Refining a nanobody against an MCM AAA-lid domain-containing protein

The starting design is a nanobody set against the last strand and neighboring loops of its target, a sequence from a tetrapod MCM AAA-lid domain-containing protein.

Target: MSATARKRKEELAQALKKLIQSKGKTPALKYQQLFEDLRAQSDSAITKDMFDEALHALADEDYLTVTGKTVRLL

Starting nanobody: QVQLVESGGGLVQAGGSLRLSCAASGSISSILNMGWYRQAPGKQRDFLAVIFSDGTLEYADSVKGRFTISRDNAKNTAYLQMNSLKVEDTAVYYCAARFESNPGIRYWGQGTQVTVSS

Modelled complex:
């Protein structure tokens, strides 16, 4: 993975983290709504694969869990 | 202004059981979730279990079937029942929680040592 690709992935994961935090006290967030919201905030096209990768990265660091279509902040 | 305090750690033989408690105190708003993590020397902190405000439970695969999380909302306390303990369960166990007043911050307890001897 190139340094530019790694930086872009880290930036998208940080943007997703901030988006999730802005949802406040909601215990369960809808996957599709998060995806659409992140796309709406971005100047670049965000694919489903890019979103899934960012989501997986946050899950790997125990920031959130994903079960079915539901995302929960840990 | 918020404090999490773990208790119930100690020395136990392999195959034994322990029950950990985590009490939240101070200026507590509604609890969004409470969870348990552990860290063995030289390792990263690992997620174990969490209970969410809607009652949903999540467990790490490594502890499913052996560990059970529960809570007592009246006491603002979460529990971790640990059964069939193994030497590899030896670690410092941490409680963590998120609160409605500051949902972007995960608060941590001081940790309690669990040592499993063969």
């Amino acid at each position: 993975m190139s340094a530019t690709a790694r930086k872009r992935k880290e930036e998208l994961a940080q943007a997703l983290k901030k988006l999730i935090q802005s949802k406040g006290k909601t215990p369960a967030l809808k996957y599709q709504q998060l995806f659409e919201d992140l796309r709406a905030q971005s100047d670049s096209a965000i694919t489903k694969d890019m979103f899934d990768e960012a989501l997986h990265a946050l899950a790997d660091e125990d920031y959130l869990t994903v079960t079915g279509k539901t995302v929960r902040l840990l | 202004q918020v404090q999490l305090v773990e208790s119930g750690g100690g020395l136990v033989q392999a195959g034994g059981s322990l029950r950990l408690s985590c009490a939240a105190s101070g200026s507590i708003s509604s609890i969004l979730n409470m969870g348990w993590y552990r860290q063995a020397p030289g390792k990263q902190r690992d997620f174990l279990a969490v209970i969410f405000s809607d009652g949903t439970l999540e467990y790490a695969d490594s502890v499913k079937g052996r560990f059970t999380i529960s809570r007592d909302n009246a006491k603002n306390t979460a529990y971790l029942q640990m059964n069939s303990l193994k030497v590899e369960d030896t670690a410092v166990y941490y409680c963590a929680a998120r609160f409605e007043s500051n949902p972007g911050i995960r608060y941590w307890g001081q940790g309690t040592q669990v040592t499993v001897s063969s």

Numbering is sequential along each chain, with no antibody scheme, and residues are the nanobody's unless marked as the target's. In CDR1, N33 hydrogen-bonds to the backbone of target L73. In CDR2, F52, D54 and T56 surround target R72. F47, V50, R98 and R106 gather around target L74, while E100 and P103 of CDR3 meet target K25 and G24.

All structures and outcomes here are computed, and none has been tested experimentally. Each variant is made from the best design so far, the incumbent, and compared with it.

Problem. What do D54Y, E58N, P103F and R106M do to the starting design?

Solution. The variant is predicted to bind far more weakly and is dropped. It has no reliable pose, but plausible costs are the D54 salt bridge to target R72 and the R106 hydrogen bonds to the backbone of target D62 and L74.

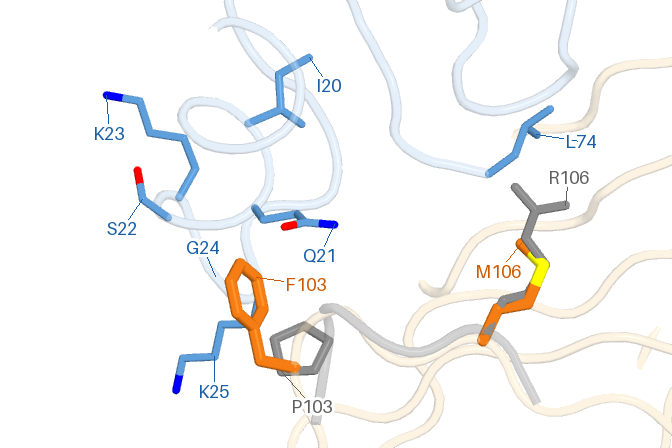
P103F and R106M overlaid on the earlier pose near target Q21, G24 and L74, with old side chains gray, new ones orange and target residues blue. Each close-up shows one of several predicted models, with close polar atoms joined by dashes; the text follows the consensus of the predictions, so the two can differ.

Problem. How do T56V, L57T and I105V fare?

Solution. The modelled interaction gets much stronger, and this variant becomes the incumbent. V56 gives up threonine's hydrogen bond to target R72 but still rests against it, so a small nonpolar group apparently suffices. Positions 57 and 105 make no lasting contact. Elsewhere, D54 gains packing with target P27 and E58 engages target T65, while F47, P103 and R106 lose some packing. A subtle reseating may explain the gain.

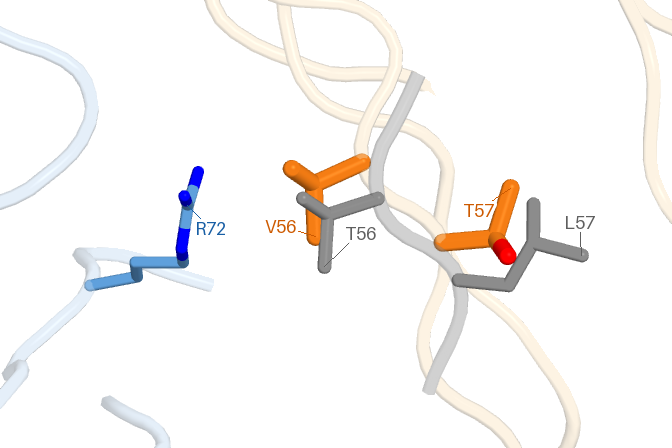
T56V and L57T with target R72.

Problem. What follows from S53A, V56L and R106Q?

Solution. Together they are computed to be strongly unfavorable. L56 still lies against target R72, and position 53 loses only a faint touch. Q106, however, lacks arginine's bonds to the target backbone, probably because it is shorter and uncharged, and E58 lets go of target T65.

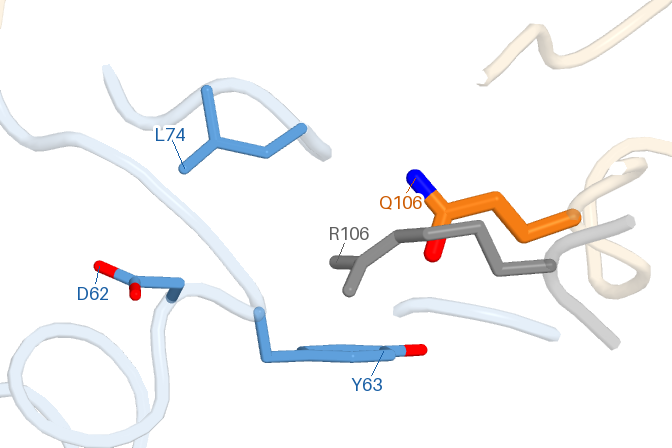
R106Q with target D62, Y63 and L74.

Problem. How does binding respond to V50L, E58Y and G104Y?

Solution. It is predicted to weaken greatly, and no dependable pose emerges. The E58 hydrogen bonds to target T65 and T67 are at stake, and larger residues at 50 and 104 may crowd target L74 and Q21.

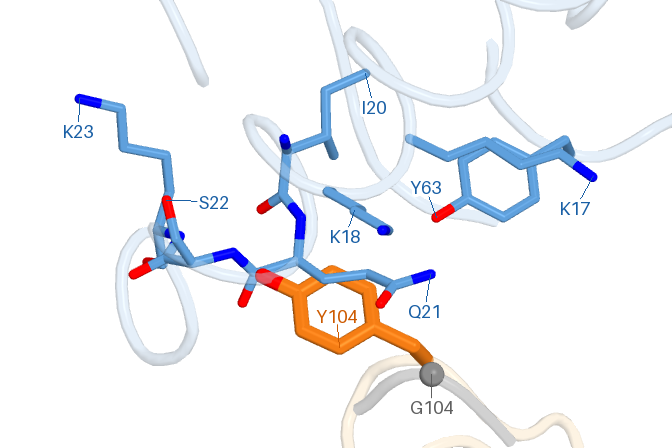
G104Y overlaid on the earlier pose near target I20 and Q21.

Problem. What about L32S, N33V, P103L and R106Y?

Solution. This is expected to be a much weaker binder. Its placement is uncertain, but valine cannot supply the N33 side-chain bond to target L73, and tyrosine is unlikely to bridge target D62 and L74 as R106 does.

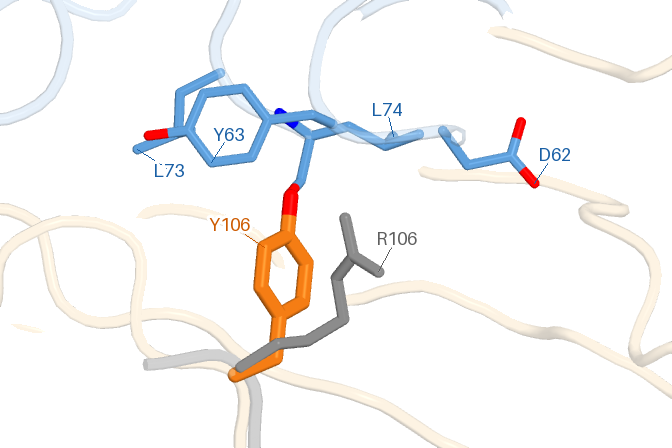
R106Y overlaid on the earlier pose near target D62 and L74.

Problem. What happens with three aromatic mutations, R98Y, P103Y and R106F?

Solution. They are predicted to be very harmful, leaving the pose unresolved. Both arginines bond to the backbone of target L74, the end of the modelled chain, which may prefer flexible, positive donors to rings.

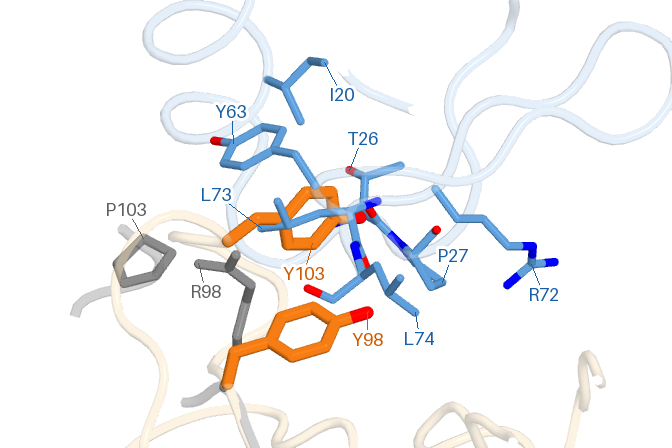
P103Y and R98Y overlaid on the earlier pose near target L73 and L74.

Problem. What is the effect of L32Y, E58I, P103V and G104A?

Solution. The variant is predicted to bind more tightly and becomes the incumbent. Where leucine only grazes the target, Y32 lies against target K25, P27 and L73 and hydrogen-bonds to the backbone of target T26, suiting a ring with a polar tip. V103 settles against target Q21, G24 and L73, A104 meets target Q21, and F52 gains target P27 and L73. These gains seem to outweigh losing the E58 hydrogen bonds and a salt bridge between E100 and target K25.

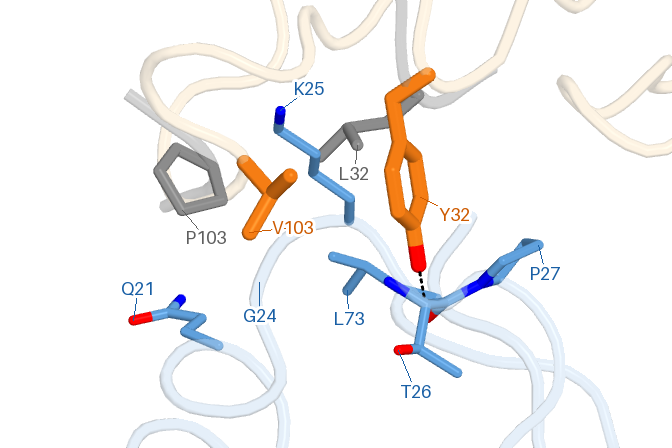
L32Y and P103V with target Q21, K25, T26, P27 and L73.

Problem. How do S101A, V103P and V105R compare with this incumbent?

Solution. The modelled interaction gets much weaker. Proline keeps target G24 but loses valine's packing with target Q21 and L73. Positions 101 and 105 stay off the interface, so contacts cannot reveal their share.

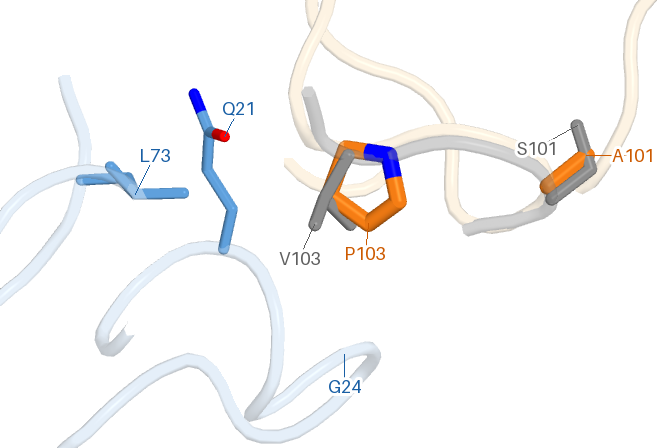
V103P and S101A with target Q21, G24 and L73.

Problem. What comes of Y32R, S53L, D54S and R98Y?

Solution. The set is computed to be highly unfavorable and yields no trustworthy pose. It replaces three well-connected residues, and adding a positive charge while removing a negative one probably sits poorly beside target K25 and R72.

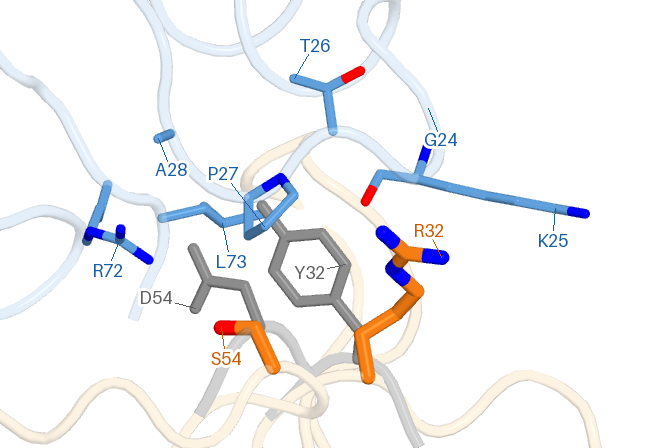
Y32R and D54S overlaid on the earlier pose near target K25, P27 and R72.

Problem. Where do N33L, D54M and R98M lead?

Solution. Predicted binding is far weaker. The nanobody adopts a different pose, with M54 against target K7, R8 and E11 and positions 33 and 98 disengaged. The original polar bonds to target R72, L73 and L74 may therefore help specify the site.

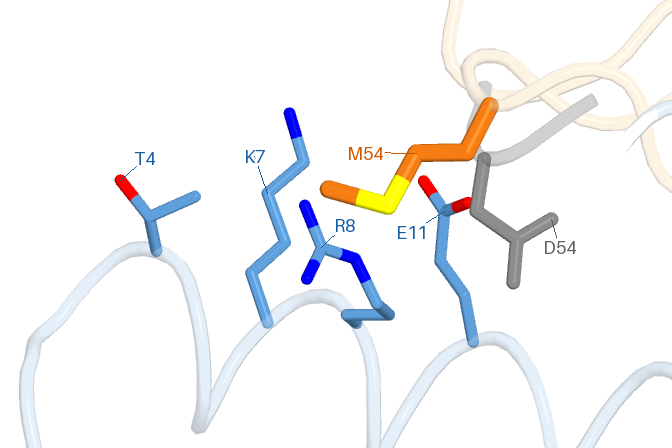
D54M near target K7, R8 and E11, with the old binder overlaid on the new pose.

Problem. What do F52I, D54P and V56L achieve in CDR2?

Solution. They are predicted to do considerable harm. No pose is convincing, but all three original residues contact target R72. Proline removes the salt bridge and may distort the loop, while isoleucine lacks phenylalanine's flat face.

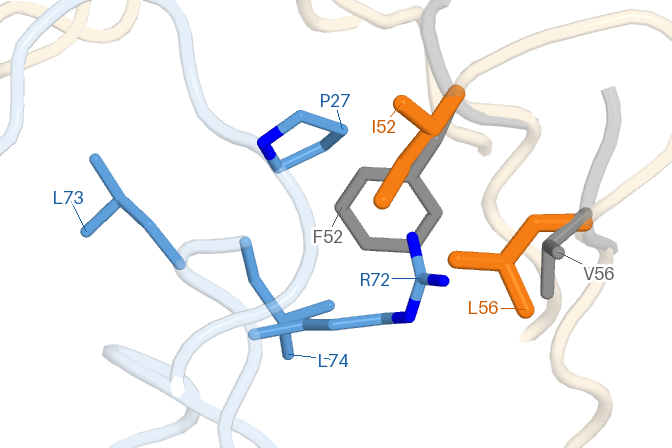
F52I and V56L overlaid on the earlier pose near target P27 and R72.

Problem. How does a variant with Y32L, V56E, I58V and V103A perform?

Solution. It is expected to be a far weaker binder. E56 gains a salt bridge to target R72, but the smaller L32 and A103 only brush the target, as position 58 does before and after. F52 and D54 also lose their packing with target P27.

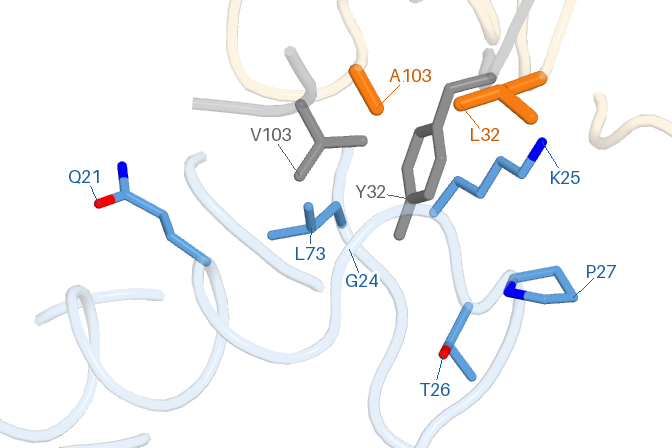
Y32L and V103A with target Q21, K25, P27 and L73.

Problem. What results from F52W, V103Y and R106S?

Solution. The modelled interaction weakens sharply. Both new rings add hydrogen bonds to the target backbone, yet S106 loses arginine's hold on target D62 and L74, and Y32 loses its bond to target T26. The added contacts apparently cannot compensate.

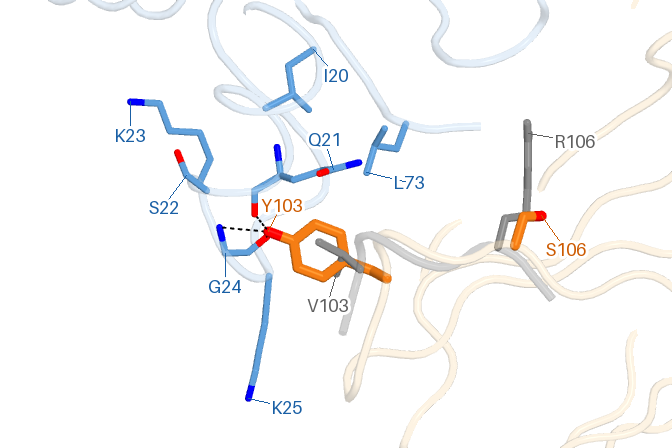
V103Y and R106S with target Q21, G24 and L73.

Problem. How do F52L, S53R, V103I and R106T affect binding?

Solution. They are computed to be very unfavorable. I103 keeps valine's partners and R53 stays marginal, so the likelier causes are L52, which only skims the target, and T106, which disengages. The N33 bond to target L73 and the D54 salt bridge also disappear.

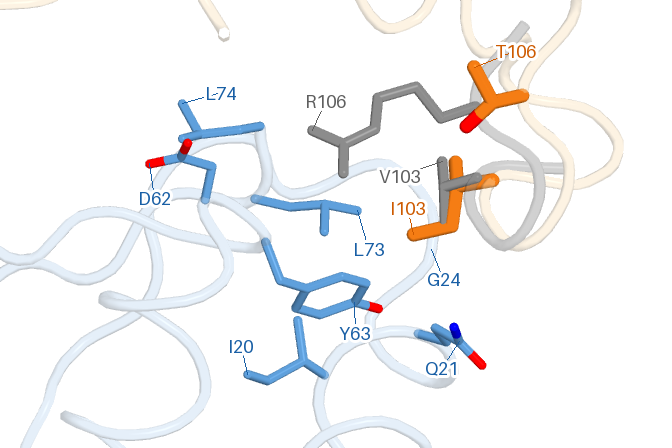
V103I and R106T with target Q21, D62 and L74.

Problem. What should one expect of Y32G, N33T and D54N?

Solution. The variant is predicted to bind much more weakly, with no settled pose. Glycine removes the ring beside target P27, threonine may be too short to reach the backbone of target L73, and asparagine has no charge to pair with target R72.

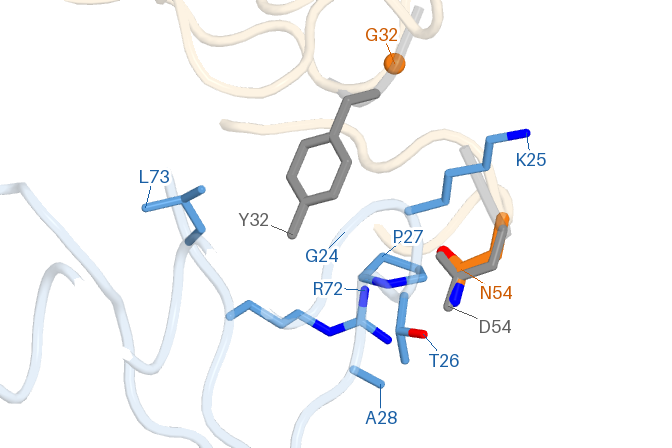
Y32G and D54N overlaid on the earlier pose near target T26, P27 and R72.

Problem. What changes with D54Y, I58L, E100Q and A104P?

Solution. Modelled binding falls steeply, and the nanobody cannot be placed with confidence. Removing the acids beside target R72 and K25 is a plausible cause, and proline may reshape CDR3 where A104 meets target Q21.

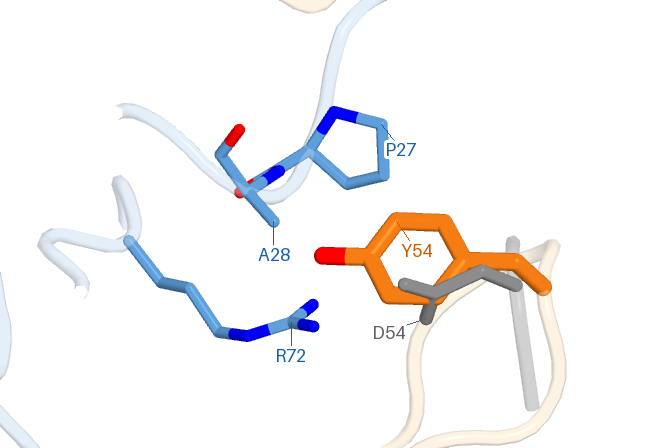
D54Y overlaid on the earlier pose near target P27, A28 and R72.

Problem. How do Y32L, S53D, V103P and A104L turn out?

Solution. The combination is predicted to be very harmful. L104 still meets target Q21, but L32 and D53 make no stable contact, and P103 exchanges valine's partners for target K25. F52 again loses target P27 and L73.

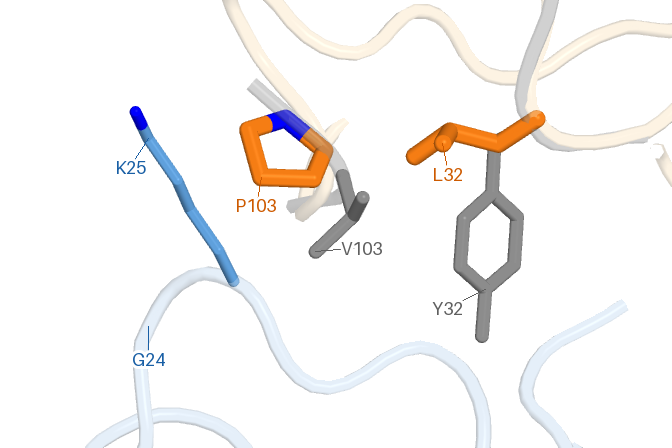
Y32L and V103P near target G24 and K25, with the old binder overlaid on the new pose.

Problem. What do S53R, I58H and R98Y bring?

Solution. A much weaker binder is expected. H58 gains packing with target T65 and L74, but R53 finds no partner, and Y98 loses both the packing with target L73 and the backbone bond to target L74. Y32 also switches hydrogen-bond partners, suggesting a shifted fit.

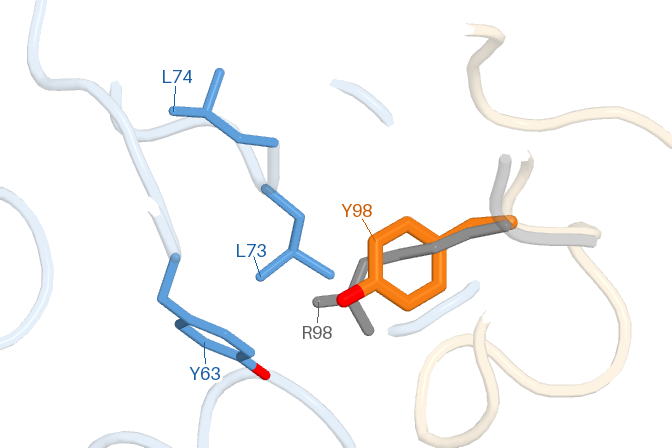
R98Y with target Y63, L73 and L74.

Problem. What is the outcome of Y32L, S53D and V56E?

Solution. The modelled interaction gets far weaker. E56 and E100 form salt bridges with target R72 and K25, while D53 hardly reaches target R72. L32 keeps only target K25, and F52 loses target P27 and L73. That loss accompanies every Y32L variant, suggesting that tyrosine helps seat F52.

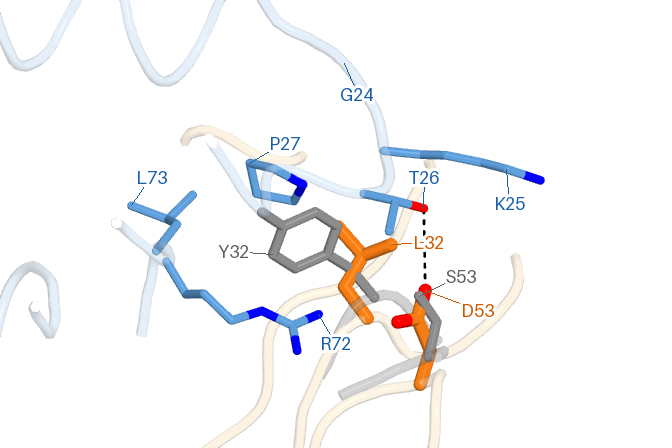
Y32L and S53D with target K25, P27, R72 and L73.

The best design overall carries T56V, L57T and I105V together with L32Y, E58I, P103V and G104A. It has a confidently modelled interface and is predicted to bind far more tightly than the start.

Final nanobody: QVQLVESGGGLVQAGGSLRLSCAASGSISSIYNMGWYRQAPGKQRDFLAVIFSDGVTIYADSVKGRFTISRDNAKNTAYLQMNSLKVEDTAVYYCAARFESNVAVRYWGQGTQVTVSS

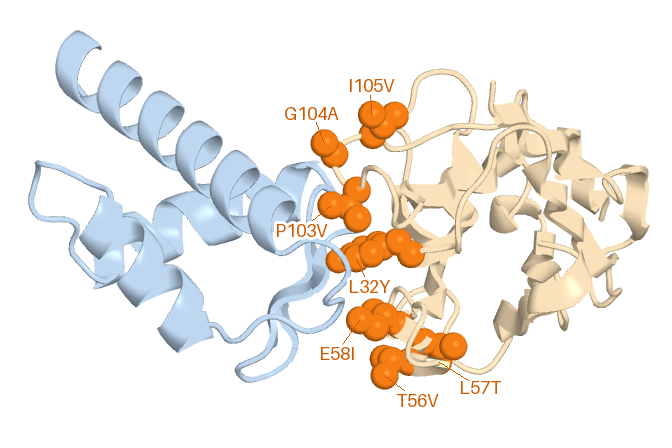
The final complex, with the target pale blue, the nanobody pale orange and side chains that differ from the start as orange spheres.

Because mutations always come in groups, preferences at single positions are inferences. The predictions favor polar anchors on the target's last strand and its surroundings: N33 for the backbone of target L73, acidic D54 for target R72, and arginines at 98 and 106 for the backbone of target L74 and D62.

Around these, they favor aromatic Y32 and F52 against target P27 and L73, with tyrosine also bonding to target T26, and nonpolar F47 and V50 against target L74. Compact side chains suit the edges, with V56 on target R72 and V103 and A104 near target Q21, while E100 rests on target K25. The predictions disfavor replacing the polar anchors, removing either ring at 32 or 52, and returning proline to 103. Extra bulk or a new salt bridge is not expected to repay the loss of those contacts.